The target was a glyoxalase/bleomycin resistance protein/dioxygenase from Eubacteriales.

Target sequence: MKFIFATLHVKNLEESIQFYENIVGMKLARRFPGGPHTEIVFMADGPAEIELICNTEAEPVVYGECPSLGLSVEDLDQAMGHMKEQGVEIVSGPFQPNPNTRFFFIHDPDGVNLEIIEKK

Starting binder sequence: HRPRFSAAERRRLRAAARLIKRLLREDLGKGNAMTDRTIDRYIAFAAEDARGYPSARAVVRNLLEQLGFSPEDIEYILDRLADAGYLDASR

All structures and outcomes here were computed by a structure prediction model, not measured.

The first variant put glutamine in place of Met34, in the binder's second helix, and the model said this strengthened the interface. Methionine had rested against the target's Ser92 and Phe105; glutamine kept Phe105 and touched Val91 instead of Ser92. A polar side chain may suit this strand edge, though the contacts did not clearly explain the gain. This variant became the reference, the design to beat.

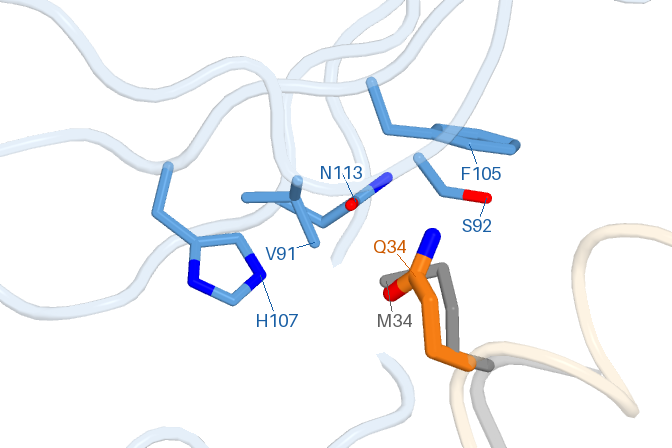
Glutamine in place of Met34 near the target's Val91, Ser92 and Phe105, with the old side chain gray, the new one orange and target residues blue. Each close-up shows one of several predicted models, with close polar atoms joined by dashes; the discussion ignores those that don't recur across predictions.

Carrying tryptophan in place of Phe45, farther along that helix, the binder was predicted to attach about as firmly as the reference. Both rings lay against the target's Pro97, Thr101, Phe103, Ile117 and Lys119. Tryptophan added a hydrogen bond to the target's Glu115, but the binder's Gln34 lost touch with Phe105. The extra bulk brought no net benefit, and phenylalanine stayed.

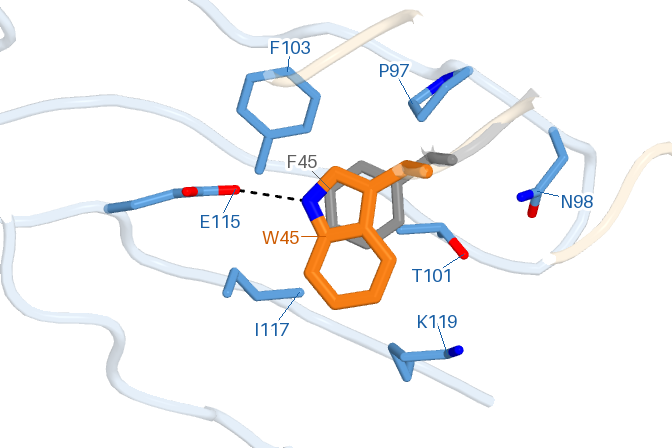
Tryptophan in place of Phe45, beside the target's Pro97, Phe103, Glu115 and Ile117.

The predicted affinity with leucine in place of Tyr42, valine in place of Gln66 and phenylalanine in place of Leu67 trailed the reference by far. The model could not place this binder with confidence. Tyr42 in the second helix and the other two in the third had all touched the target's Phe95, and Tyr42 and Gln66 had hydrogen-bonded to the Gln96 backbone. The new side chains could not make those bonds, but no single replacement could be blamed.

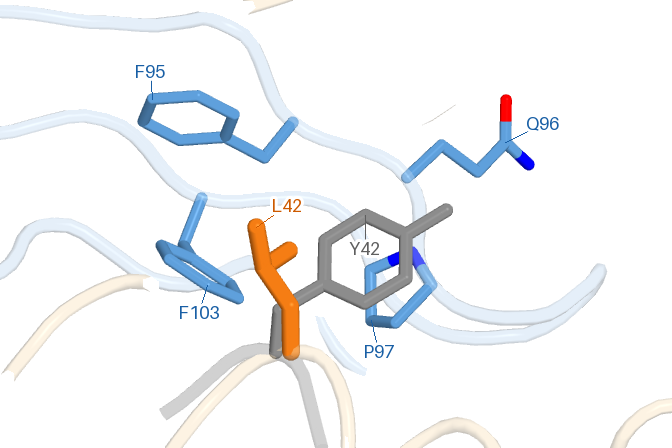
Leucine in place of Tyr42, with the target's Phe95, Gln96 and Pro97.

Where the binder had isoleucine in place of Thr38, threonine in place of Tyr42 and serine in place of Asp49, its predicted affinity fell sharply, again without a reliable binding arrangement. Thr38 had touched the target's Phe95 from the second helix, and Asp49 had met Asn98 from the following loop. Threonine is too short to cover the target's Phe95 to Pro97 as tyrosine had, a plausible cause among several. The reference stood.

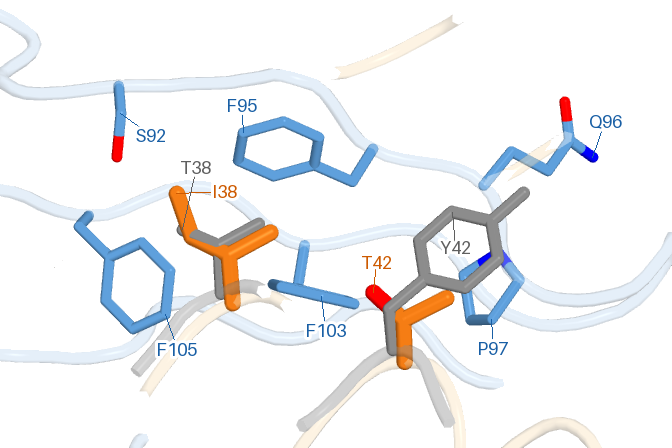
Threonine in place of Tyr42 and isoleucine in place of Thr38, near the target's Phe95, Pro97 and Phe105.

The model said tyrosine in place of Arg37, in the second helix, weakened the interface. Arginine had hydrogen-bonded to the target's Glu65 backbone and to Asn113 while lying against Phe105. Tyrosine bonded to the backbones of Glu65 and Cys66 and touched Ser68, but gave up Phe105 and Asn113. A long, positive side chain seemed better suited to spanning this site, so arginine stayed.

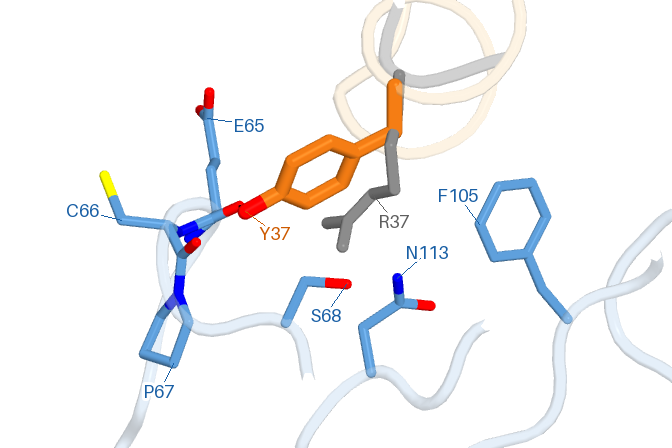
Tyrosine in place of Arg37, among the target's Glu65, Cys66, Phe105 and Asn113.

With only serine in place of Asp49, the binder was expected to hold on about as firmly as before. Serine touched the target's Asn98 just as aspartate had, so this loop position did not appear to need a charge. It was not kept, but it suggested that the earlier collapse involving this serine owed more to binder positions 38 and 42.

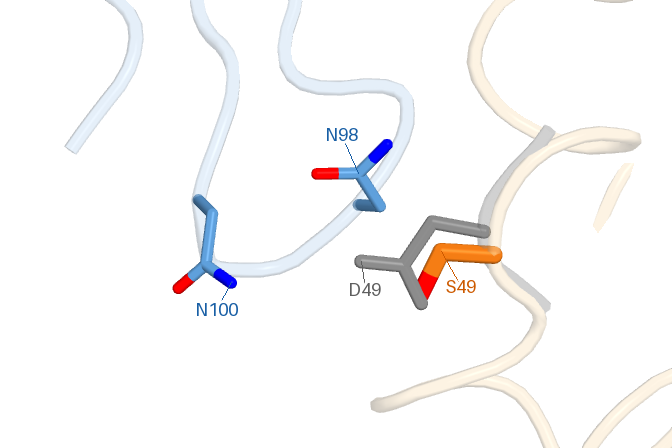
Serine in place of Asp49, near the target's Asn98 and Asn100.

The computed affinity conferred by leucine in place of Phe45, serine in place of Arg51 and proline in place of Ala56 exceeded that of the reference. Leucine let go of the target's Lys119 but kept Pro97, Thr101, Phe103 and Ile117, along with the backbone hydrogen bond to Asn98, so this largely hydrophobic patch did not seem to require a ring. Ser51, in the loop, only grazed the target's Pro99, and Pro56, in the third helix, made no lasting contact. The credit could not be divided, and all three entered the new reference.

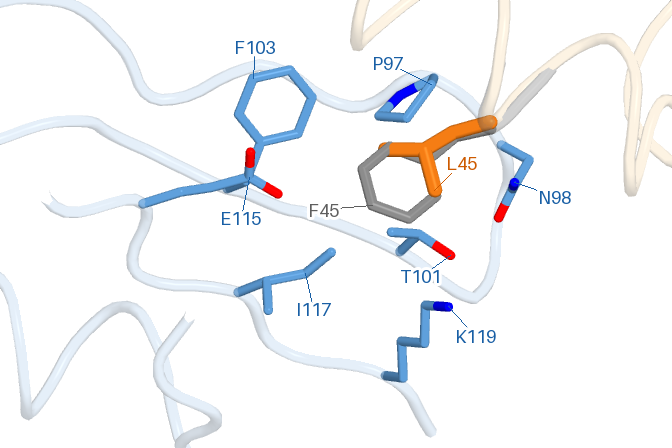
Leucine in place of Phe45, with the target's Pro97, Thr101, Phe103 and Ile117.

With tryptophan in place of Arg41, leucine in place of Tyr42 and tyrosine in place of Asp49, predicted affinity plunged, and the model found no convincing way to seat the binder. Arg41, in the second helix, had lain against the target's Phe103 and formed a salt bridge with Glu115, which tryptophan cannot do. Position 42 had also lost its ring again, and a bulky residue now stood where Asp49 had met the target's Asn98. Any of these could have contributed, and none was kept.

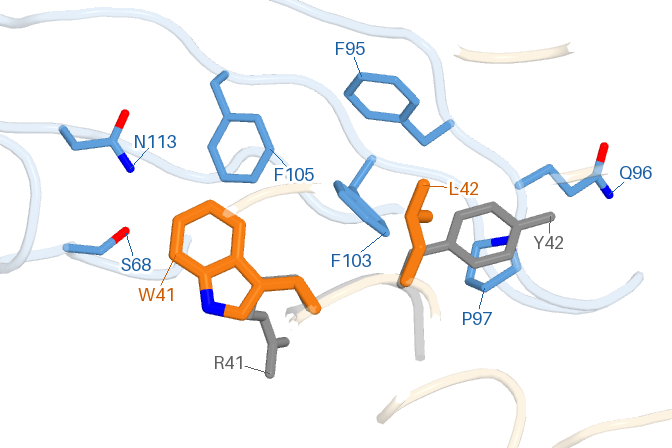
Leucine in place of Tyr42 and tryptophan in place of Arg41, near the target's Phe95, Pro97 and Phe103.

According to the model, aspartate in place of Leu45, tyrosine in place of Ala46 and arginine in place of Asn62 greatly weakened the interface. Aspartate lost the target's Phe103 and Ile117, as might be expected of a short, charged group on a greasy surface. Next door, Tyr46 only brushed Pro97, which alanine had touched steadily, and Arg62 in the third helix scarcely reached the target's Gln96. The lost hydrophobic contact was a likely, though unisolated, cause, and the reference remained.

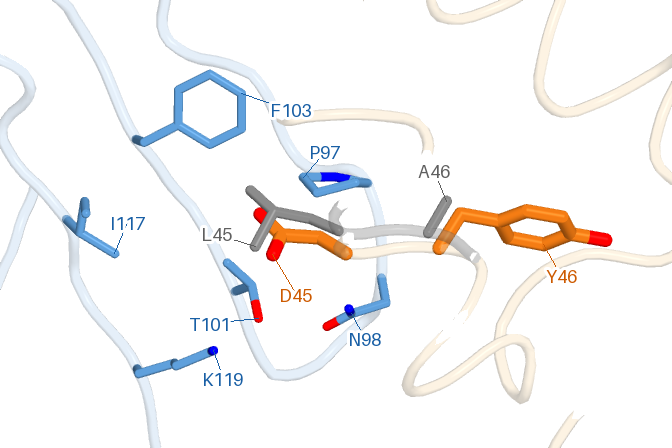
Aspartate in place of Leu45 and tyrosine in place of Ala46, near the target's Pro97, Phe103 and Ile117.

Carrying aspartate in place of Pro3, arginine in place of Ser51 and glutamate in place of Ala58, the binder was predicted to attach with roughly equal firmness. Positions 3, near the start of the chain, and 58, in the third helix, had no lasting target contact. The restored arginine leaned on the target's Pro99, while the binder's Asp49 lost its backbone hydrogen bond to Asn98. Position 51 seemed to accept either residue, and the reference was unchanged.

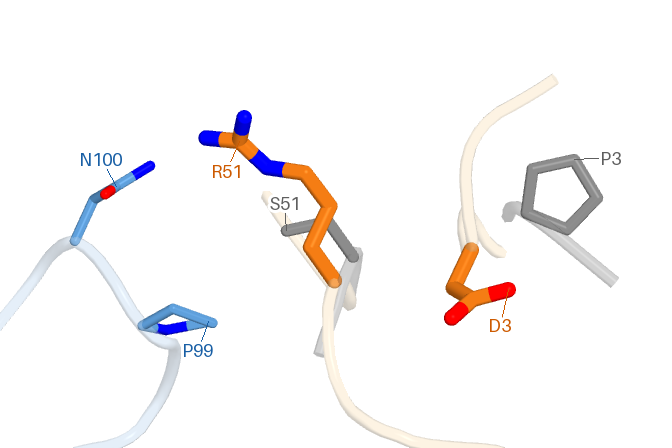
Arginine in place of Ser51 and aspartate in place of Pro3, with the target's Pro99 and Asn100.

The modelled affinity with lysine in place of each of Gln34, Arg37 and Arg41 fell far below the reference. Lys41 preserved the salt bridge to the target's Glu115, but Lys34 lacked the hydrogen bond that glutamine made to Ser92 in the reference. Lys37 touched only Cys66, giving up Phe105, Asn113 and a salt bridge with Glu65. Positive charge alone was apparently not enough, perhaps because lysine lacks arginine's broad, flat hydrogen-bonding tip. The set was dropped.

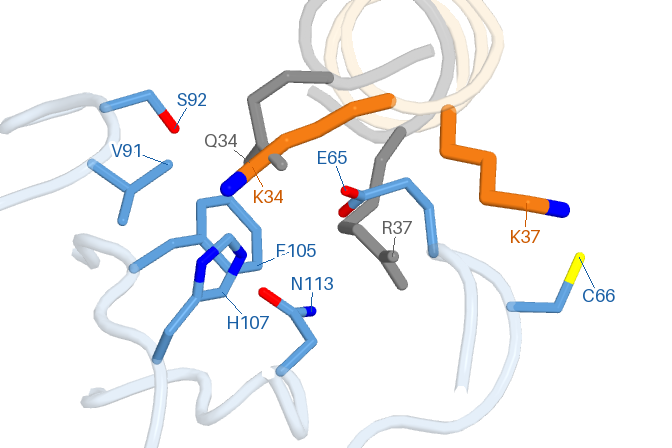
Lysines in place of Gln34 and Arg37, near the target's Glu65, Cys66, Ser92 and Phe105.

Where the binder had serine in place of Asn32, its predicted affinity was essentially preserved. Neither residue made lasting contact with the target from this loop just before the second helix, and asparagine stayed.

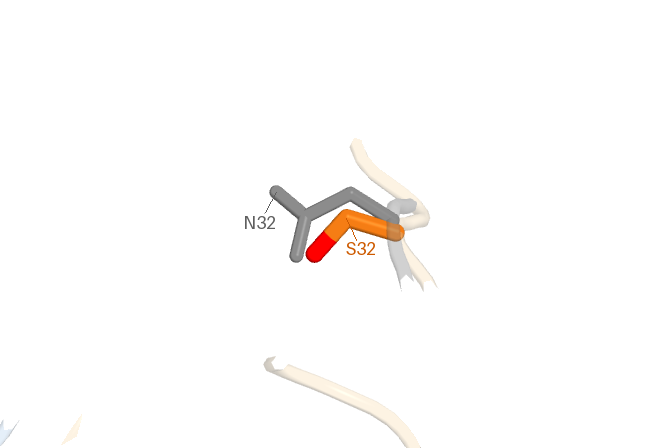
Serine in place of Asn32, with no target residue close enough to draw.

The model said aspartate in place of Ala8, proline in place of Ala33 and phenylalanine in place of Tyr42 together strengthened the interface. Phenylalanine still covered the target's Phe95, Gln96 and Pro97 without tyrosine's hydrogen bond, suggesting that the ring mattered more than the hydroxyl. Pro33 touched the target's Glu65 as alanine had and may have steadied the start of the second helix, while Asp8, in the first helix, lay away from the interface. No new contact explained the gain, and the three were carried forward together as the reference.

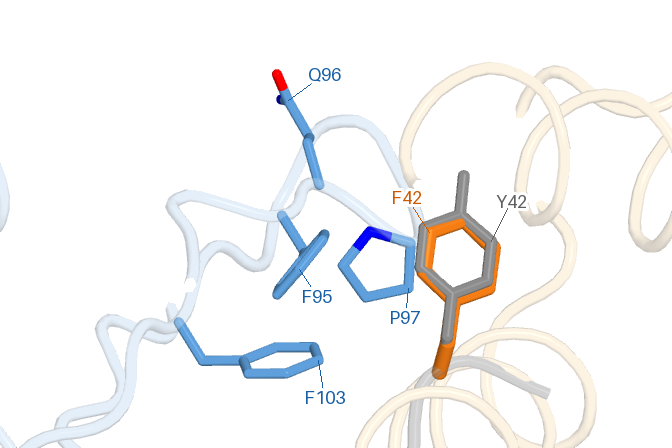
Phenylalanine in place of Tyr42, with the target's Phe95, Gln96 and Pro97.

With phenylalanine in place of Arg37, the binder was expected to attach less firmly. The ring touched the target's Glu65, Ser68, Phe105 and Asn113, but could make neither the salt bridge nor the backbone hydrogen bond to Glu65. New hydrogen bonds from the binder's Gln34 to His107 and Asn113 did not make up the difference. As with tyrosine, a neutral ring seemed a poor substitute, and arginine remained.

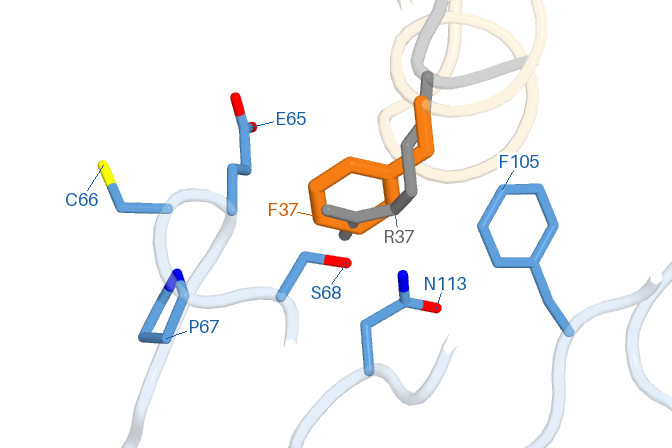
Phenylalanine in place of Arg37, among the target's Glu65, Ser68, Phe105 and Asn113.

The affinity predicted for threonine in place of Leu45, aspartate in place of Glu48 and phenylalanine in place of Gln66 trailed that of the reference. Like aspartate before it, threonine at 45 failed to reach the target's Phe103 and Ile117. Asp48, late in the second helix, lost a faint contact with Lys119, and Phe66 stayed against Phe95 and Gln96 but could not hydrogen-bond to the backbone. These losses could not be weighed separately, and the variant was set aside.

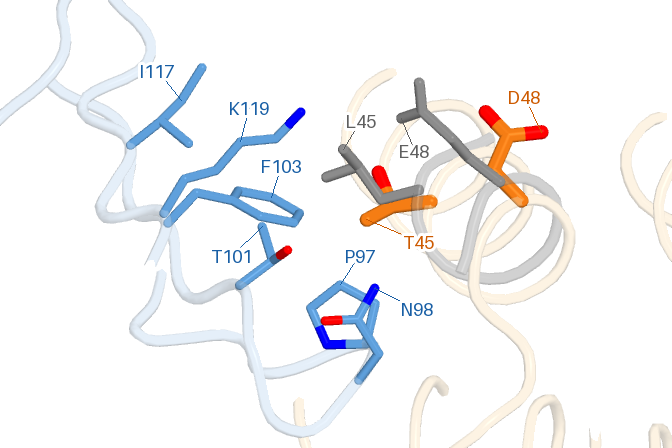
Threonine in place of Leu45 and aspartate in place of Glu48, near the target's Phe103, Ile117 and Lys119.

With tryptophan in place of Phe42, alanine in place of Glu72 and isoleucine in place of Leu87, computed affinity slipped. Tryptophan touched the same target residues as phenylalanine, but the binder's Gln66 no longer rested against Gln96, hinting at crowding. Positions 72, in the fourth helix, and 87, in the tail, lay off the interface, though they could have affected the fold. The reference held.

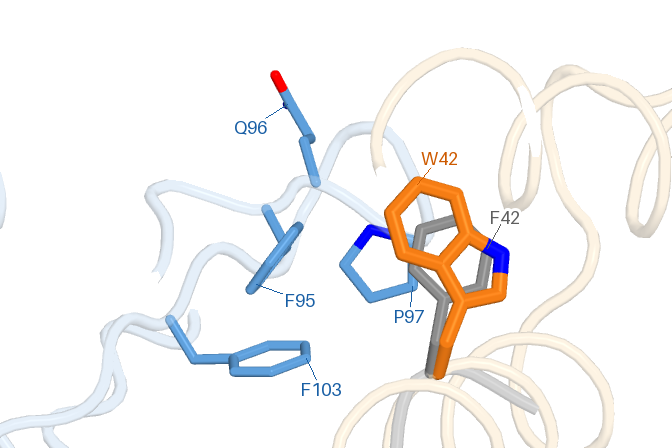
Tryptophan in place of Phe42, with the target's Phe95, Gln96 and Pro97.

The model said valine in place of Arg37, leucine in place of Ala46 and phenylalanine in place of Tyr53 weakened the interface severely. Valine touched the target's Glu65 and Phe105 but lost Asn113 and arginine's polar bonds. Phe53, in the loop, stayed against the target's Pro97 without tyrosine's hydrogen bond to its backbone, and Leu46 only skimmed the surface, like alanine. Losing polar anchors at both ends of the interface probably contributed, and nothing was kept.

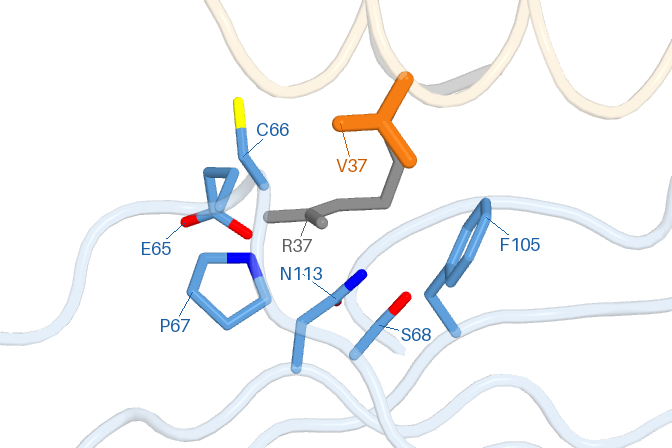
Valine in place of Arg37, near the target's Glu65, Phe105 and Asn113.

The best design overall was the variant that introduced Asp8, Pro33 and Phe42, on top of Gln34, Leu45, Ser51 and Pro56. It was predicted to bind far better than the starting design, with a confidently modelled interface.

Final binder sequence: HRPRFSADERRRLRAAARLIKRLLREDLGKGNPQTDRTIDRFIALAAEDASGYPSPRAVVRNLLEQLGFSPEDIEYILDRLADAGYLDASR

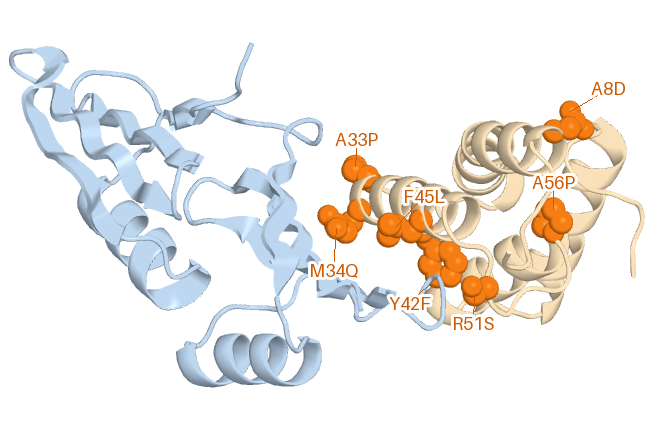
The final complex, with the target pale blue, the binder pale orange and side chains that differ from the start as orange spheres.

Against this target, the predictions favor a helix that lays hydrophobic side chains across the strands and neighboring loop, with polar anchors around them. Binder position 42 did best with phenylalanine over the target's Phe95 to Pro97. Position 45 suited leucine or an aromatic residue large enough to reach Phe103 and Ile117. Arginine was favored at 37, bridging Glu65, Phe105 and Asn113, and glutamine at 34, beside Val91 and Ser92. The best design also kept Arg41 paired with the target's Glu115, Thr38 and Leu67 against Phe95, and Tyr53 and Gln66 hydrogen-bonded to the backbones of Pro97 and Gln96, although none of these was tested alone.

The clearest thing to avoid in the predictions is an aromatic ring in place of Arg37. On the weaker evidence of combined replacements, they also disfavor lysine or valine there, leucine, threonine or tryptophan at 42, and short polar residues at 45. Binder loop positions 32, 49 and 51 appeared more forgiving, each tolerating serine.